The target, a bacterial PilZ domain-containing protein: MSSERREGPRLDILGELNGEMMVFQAMNVRDLSTTGAKVETPFALQLDSIHEFRLTLGERSVVVKGRVAHCQISDVEQEHISYQTGIEFVDLGDKVTEAIDTFLETVRTERRGGI

The starting design, a 94-residue minibinder: SNLVKFQPVKRYKAHAIIRQLSDDIIEYVITADDGTVVTLYYNPKTGKVEAIIRDPDGNESPIPPSDVEFRPEPESLKNVKPGVPLDILGAKAQ

Backbone model:
């Protein structure tokens, strides 16, 4: 009877900002080494183009640059095309290189532990 | 953990609208120029953050909040009320 639907303030705006958003997208990593990575993508990348990647090894992340060294069709199934893309790292420091090497050794050891 | 993540960085020109949804929840809606939308829900009393990404075709999925960052242009900061939390957008809070 008495209660009526009420429209309160539609927008309780605390702020409006312009800027840049970064999204870090998941990618199917096929191979990782101290010099680069092989990844599978649903799209081709231009040879020699440079892209940014967030590399996460356990608890630590860093943004690195990588050059597309090769990109070729790896699979065509039922209207789906995938590309195998080889990425060469650009200007990795010794600490990041050593961290990758240590991580890869850990992965090798764990693969053997499953017998 | 021995997981590796290797994530392409995709950059967008974007704008964010910040709203008080309830006494406990602040909503951050970040709209990119290609139509991608990331929405964050933050409870400052508990510290809980949840994020959803919607692609330009309208498909929604959860995204880890750590996989999204927003860097405001300095001059747009005057358009934010005092005390509104901005550190959850990826700028380092202390």
């Amino acid at each position: 009877m008495s209660s009526e639907r009420r429209e309160g303030p539609r927008l309780d705006i605390l702020g409006e900002l312009n800027g840049e958003m970064m999204v870090f997208q998941a990618m199917n990593v096929r191979d990782l080494s101290t010099t680069g990575a092989k990844v599978e993508t649903p799209f081709a990348l231009q040879l020699d183009s440079i892209h940014e990647f967030r590399l996460t090894l356990g608890e630590r992340s860093v943004v690195v640059k990588g050059r597309v060294a090769h990109c070729q069709i790896s699979d065509v199934e039922q209207e789906h095309i995938s590309y195998q893309t080889g990425i060469e790292f650009v200007d990795l420091g010794d600490k990041v290189t050593e961290a990758i090497d240590t991580f890869l050794e850990t992965v090798r050891t764990e693969r053997r532990g499953g017998i | 953990s021995n997981l590796v993540k290797f994530q392409p960085v995709k950059r967008y020109k974007a704008h964010a609208i910040i709203r008080q949804l309830s006494d406990d929840i602040i909503e951050y809606v970040i709209t990119a120029d290609d139509g991608t939308v990331v929405t964050l829900y933050y409870n400052p009393k508990t510290g809980k953050v949840e994020a959803i990404i919607r692609d330009p075709d309208g498909n929604e999925s959860p995204i880890p909040p750590s996989d999204v960052e927003f860097r405001p242009e300095p001059e747009s900061l005057k358009n934010v009320k005092p005390g509104v939390p901005l550190d959850i957008l990826g700028a380092k809070a202390q």

The site centers on an extended stretch of the target, from D12 to Q25, which pairs through backbone hydrogen bonds with the binder's long first strand. The binder's sixth strand and the segments around it run along much of the same stretch. The beginning of the first strand also pairs with target E52 to T56, beside a hydrophobic patch that includes target V29, V39, F53 and F89.

All structures and binding changes here come from a model's prediction for each variant, not from measurement. Each candidate is made from the best design so far, called the template, and compared with it.

The first candidate is A16L, in the binder's first strand, where alanine makes a backbone hydrogen bond with target L17. Predicted binding is about the same, and the template stays. Leucine keeps the bond and adds side-chain contact with L17, but the extra hydrophobic surface brings no evident benefit.

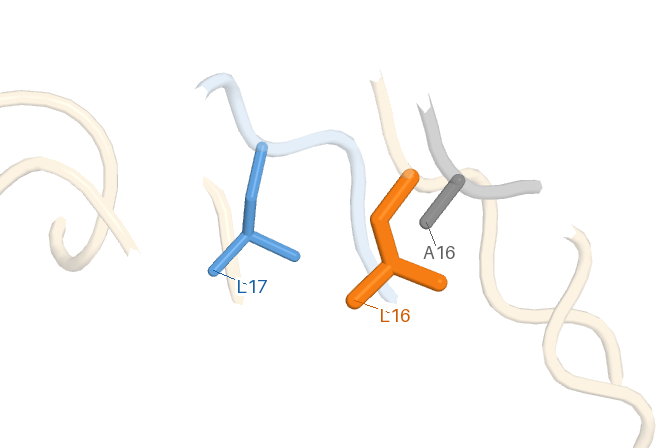
A16L beside target L17, with the old side chain in gray, the new one in orange and the target in blue. Here and below, any dashes link polar atoms that lie close in one sampled model; the discussion ignores those that don't recur across predictions.

L3P/I17K changes a leucine in the binder's N-terminal loop, whose backbone bonds to target G58, and a first-strand isoleucine that only grazes target G15 and E16. This candidate is predicted to bind better and becomes the template. P3 lacks the G58 bond in this model and just brushes target T56. K17 rests against target E16, and binder H15 gains contact and a hydrogen bond with the same glutamate. Lysine plausibly suits that acidic neighbor, and proline may restrain the loop, but their contributions cannot be separated.

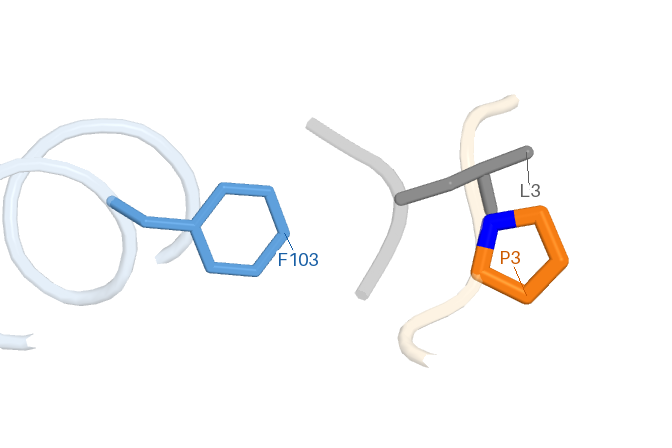
L3P, shown with target F103.

Q7H replaces a first-strand glutamine that lies against target F24 and Q25 and hydrogen-bonds to target R54 through both backbone and side chain. The result is a predicted loss. Histidine touches target M22 and F24 but gives up the R54 bonds, and binder K5, F6 and V9 also shed contacts. The ring seems to disturb how this part of the strand sits.

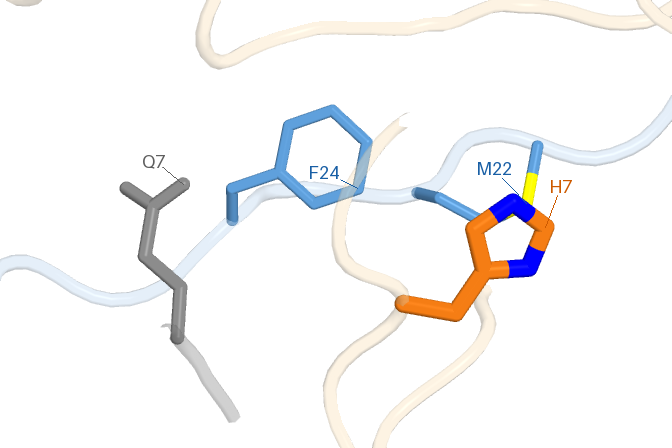
Q7H with target M22 and F24, the old binder overlaid on the new pose.

E73D shortens a residue in the loop after the binder's sixth strand, where glutamate touches target N18 and shares a backbone hydrogen bond with it. Predicted affinity is essentially unchanged, so E73 stays. Aspartate makes the same contacts, suggesting that glutamate's full reach is unnecessary.

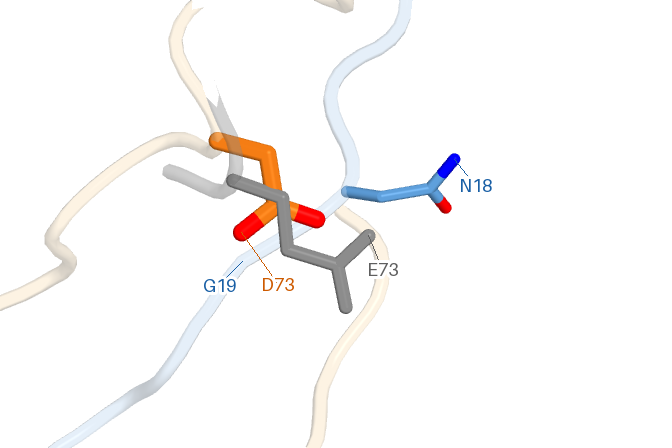
E73D beside target N18 and G19.

R11P edits a first-strand arginine that lies across target E20 and M22 and forms salt bridges with target E20 and E52. The calculation disfavors it. Proline still touches E20 and M22, but the salt bridges disappear. Contacts also shift earlier in the strand, where binder K5 loses its backbone bond to target T56. Both the missing charge and proline's poor fit to a strand may contribute.

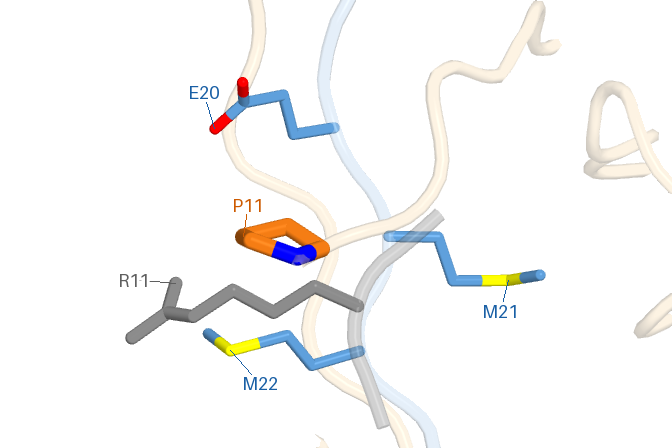
R11P with target E20, M21 and M22, the old binder overlaid on the new pose.

Q7Y puts a large aromatic residue in place of the glutamine that meets target F24, Q25 and R54. It is predicted to bind worse. Tyrosine keeps the backbone bond to R54 and extends its contacts to target A26, but lacks the side-chain hydrogen bond. Next door, binder P8 loses its backbone bond to target Q25, while binder F6 gains one to target M27. Broader contact apparently does not replace glutamine's polar fit.

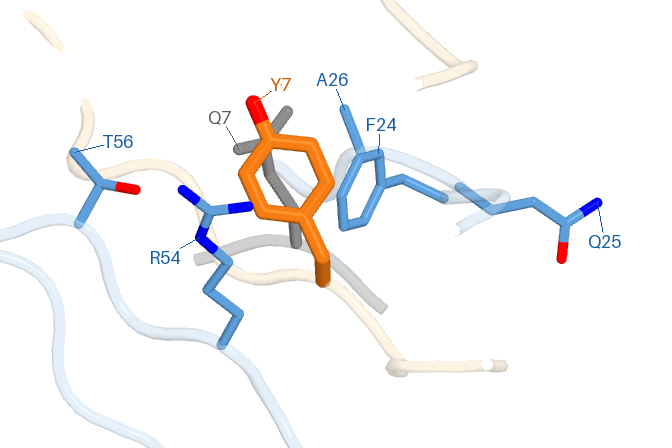
Q7Y among target F24, Q25, A26, R54 and T56.

E73Y brings an aromatic ring to the loop position where glutamate meets target N18. Predicted affinity is lower. Tyrosine preserves the N18 interactions and also reaches target G19, so no lost contact explains the result. The ring may simply be too bulky for this spot.

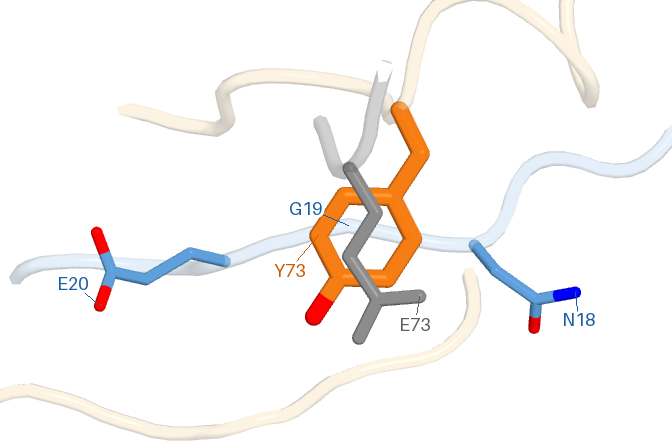
E73Y beside target N18, G19 and E20.

In the binder's second strand, I30M replaces an isoleucine that leans on target M21. The calculation shows no clear preference, and I30 is retained. Methionine touches the same residue, so a branched and a flexible hydrophobic side chain appear to serve equally well.

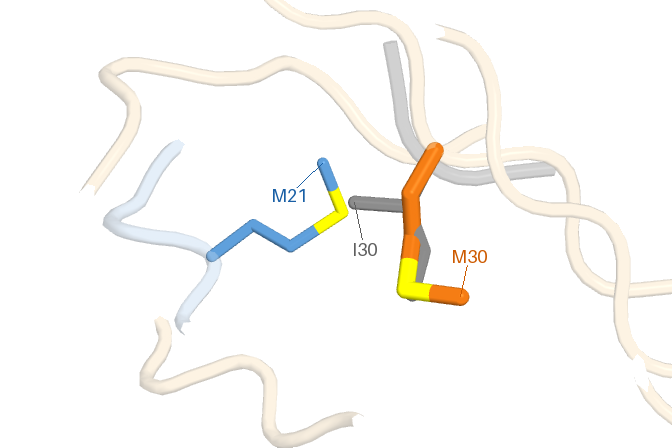
I30M next to target M21.

E73V exchanges the glutamate beside target N18 for a small, branched, uncharged residue. Predicted binding holds level, and the template is unchanged. Valine keeps both the contact and the backbone bond with N18. Together with aspartate and tyrosine, this suggests that size matters more than charge at binder position 73.

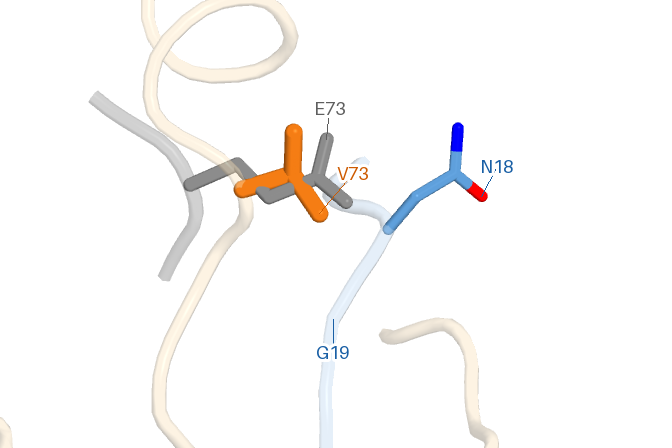
E73V beside target N18 and G19.

R11T places threonine where arginine touches target M22 and bridges target E20 and E52. The edit is predicted to impair binding. Threonine remains against E20 and M22 without the salt bridges, and binder E69 loses its contact with M22. Threonine generally suits strands, so the loss it shares with proline points to the missing charge pairing as the likelier common cause.

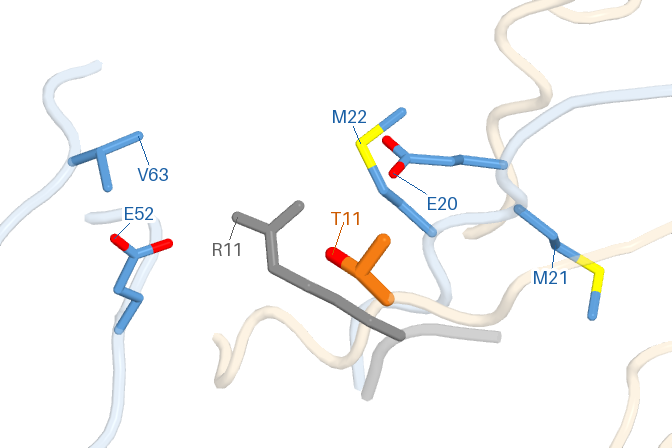
R11T with target E20, M21, M22, E52 and V63.

Q7E keeps the shape of the glutamine that hydrogen-bonds to target R54, but turns its amide into a carboxylate. This candidate is disfavored by the calculation. Glutamate keeps the backbone bond, touches target F24, Q25 and A26, and forms a salt bridge with R54, so the contacts offer no clear explanation. One possibility is that partly burying a charge costs more than the bridge returns. The template keeps its neutral amide.

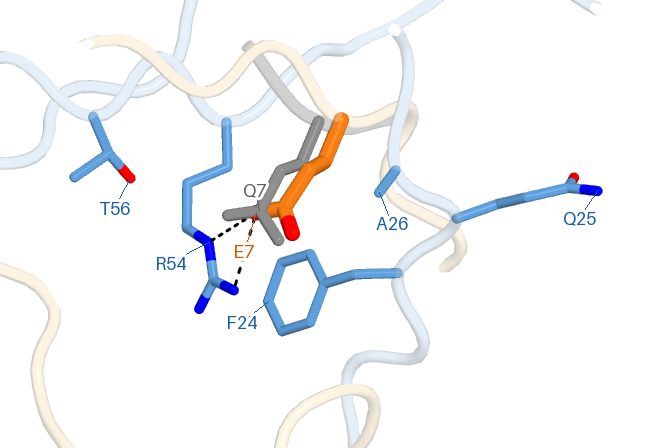
Q7E among target F24, Q25, A26, R54 and T56.

P8F replaces a first-strand proline that sits against target Q25, M27 and F53 and has a backbone bond to Q25. The predicted gain is large, and this candidate becomes the template. Phenylalanine keeps the bond and the F53 contact, and reaches target L45 and H51. Binder F6 also gains a backbone bond to target M27, though that bond has appeared in disfavored candidates too. The ring probably fills hydrophobic space beyond proline's reach, and restoring a backbone NH may help the strand pair more regularly.

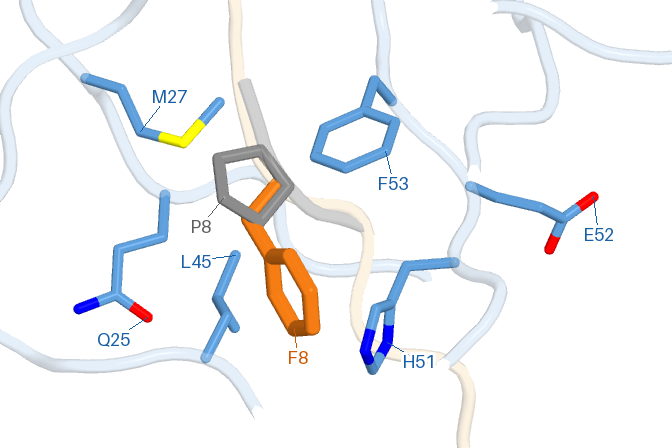
P8F with target Q25, M27, L45, H51, E52 and F53.

D67N/L77Q edits the binder on either side of its sixth strand. The loop residue D67 has a backbone bond to target F24 and a salt bridge to target R54, while the helical L77 makes only glancing contact with target L17. Predicted affinity is about the same, and neither edit is carried forward. N67 trades the salt bridge for a hydrogen bond and settles against F24, and Q77 makes fuller contact with L17. This bridge looks replaceable, although the edits could be offsetting each other.

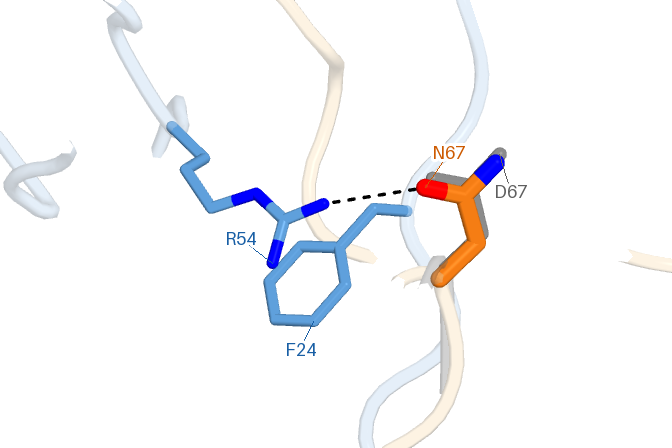
D67N beside target F24 and R54.

F6Q/V9H makes two first-strand positions polar. Binder F6 is surrounded by target M27, V29, A37, V39, F53, L55 and F89, and binder V9 touches target M22, F24 and E52 to R54. The candidate is predicted to bind far worse. Both positions keep their backbone bonds, but Q6 touches only M27, V29 and L55, and H9 only F24 and E52. Lost hydrophobic packing is the likely cause, with each edit's share unknown.

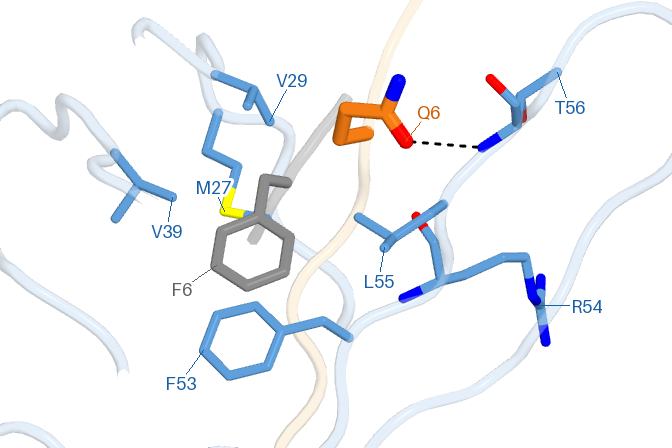
F6Q with target M27, V29, V39 and F53 to T56.

S66A/S76E replaces a loop serine whose backbone bonds to target R54, and a helical serine that touches target L17 and N18 and bonds to the N18 backbone. There is no clear predicted gain or loss, so both serines stay. The new residues reproduce those interactions, while binder F70 slips away from N18. Neither serine hydroxyl appears essential.

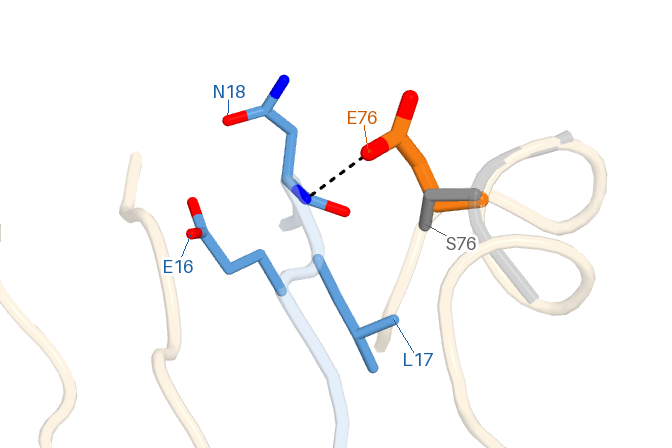
S76E beside target E16, L17 and N18.

Near the end of the binder's first strand, R19K swaps an arginine resting on target I13 for another basic residue. It is predicted to bind about as well, and R19 remains. Lysine keeps the I13 contact, probably because either side chain offers a long aliphatic stem.

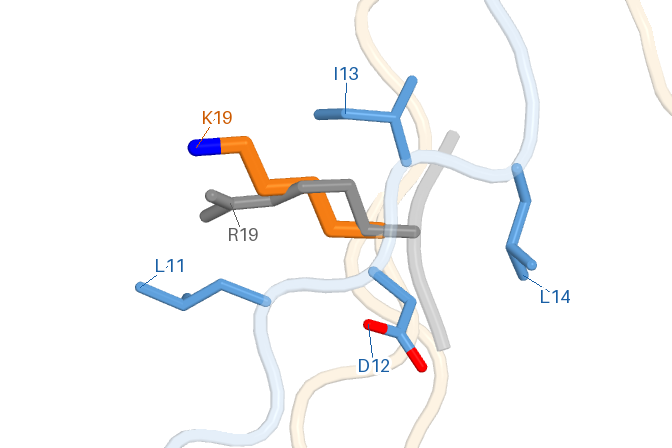
R19K with target L11, D12, I13 and L14.

F6Y adds a hydroxyl to the binder ring held among target M27, V29, A37, V39, F53, L55 and F89. Predicted affinity is far lower. Tyrosine keeps the backbone bond to M27 and picks up target L32, but loses F53 and F89. The pocket seems unable to accommodate a polar tip without displacing the ring from its aromatic partners. As a single edit, this isolates the calculation's sensitivity to binder position 6.

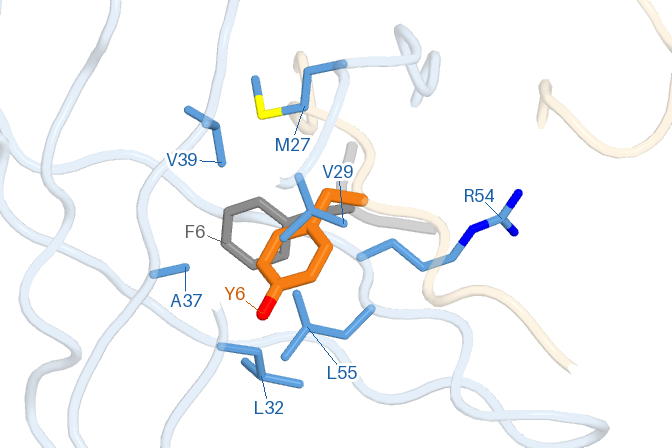
F6Y among target M27, V29, L32, A37, V39, R54 and L55.

K5T/F8L changes a first-strand lysine that touches target T56 and bonds to its backbone, together with the phenylalanine against target L45, H51 and F53. Predicted binding is little changed, and the template stands. T5 retains only the backbone bond. L8 keeps H51, F53 and the bond to target Q25, exchanging L45 for target M27 and F43. Binder position 8 may therefore need hydrophobic bulk more than aromaticity, though leucine is not tested alone.

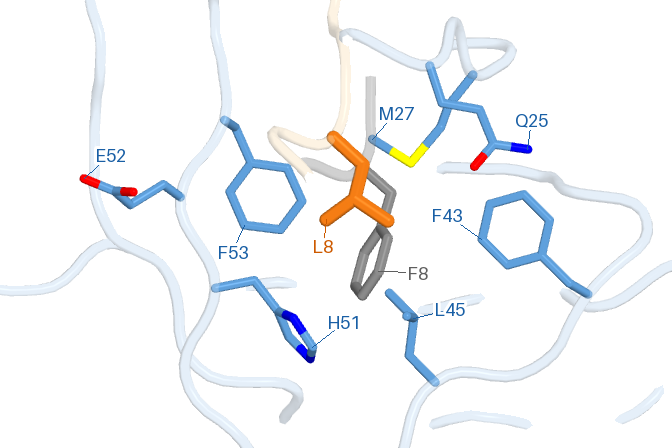
F8L with target Q25, M27, F43, L45 and H51 to F53.

The best design overall carries L3P/P8F/I17K. It is predicted to bind far better than the starting design, and its interface is modelled with confidence. In this model binder P3 does make the backbone bond to target G58, so proline does not preclude it.

The final sequence: SNPVKFQFVKRYKAHAKIRQLSDDIIEYVITADDGTVVTLYYNPKTGKVEAIIRDPDGNESPIPPSDVEFRPEPESLKNVKPGVPLDILGAKAQ

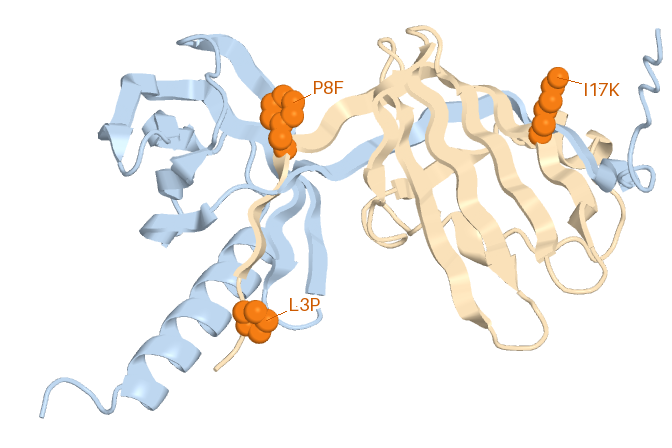
The whole final complex, with the target in pale blue, the binder in pale orange and side chains that differ from the start as orange spheres.

Against this target, the predictions favor a long paired strand whose most sensitive side chains lie between binder positions 6 and 11. They favor phenylalanine at 6, in the pocket lined by target V39, F53 and F89, and a bulky hydrophobic residue at 8, against target H51 and F53. Phenylalanine is the best-supported choice at 8, with leucine a plausible alternative. Glutamine is preferred at 7, facing target R54, and arginine at 11, bridging target E20 and E52. Valine at 9, proline at 3 and lysine at 17 are worth keeping, though the evidence for each comes from paired edits.

Binder positions 5, 16, 19, 30, 66, 67, 76 and 77 accept the substitutions tried, some only in pairs, without predicted benefit, and 73 accepts aspartate or valine. The predictions argue against polar groups at 6, even an added hydroxyl, against a ring or a negative charge at 7, against proline at 8, against giving up the salt bridges at 11, and against tyrosine at 73.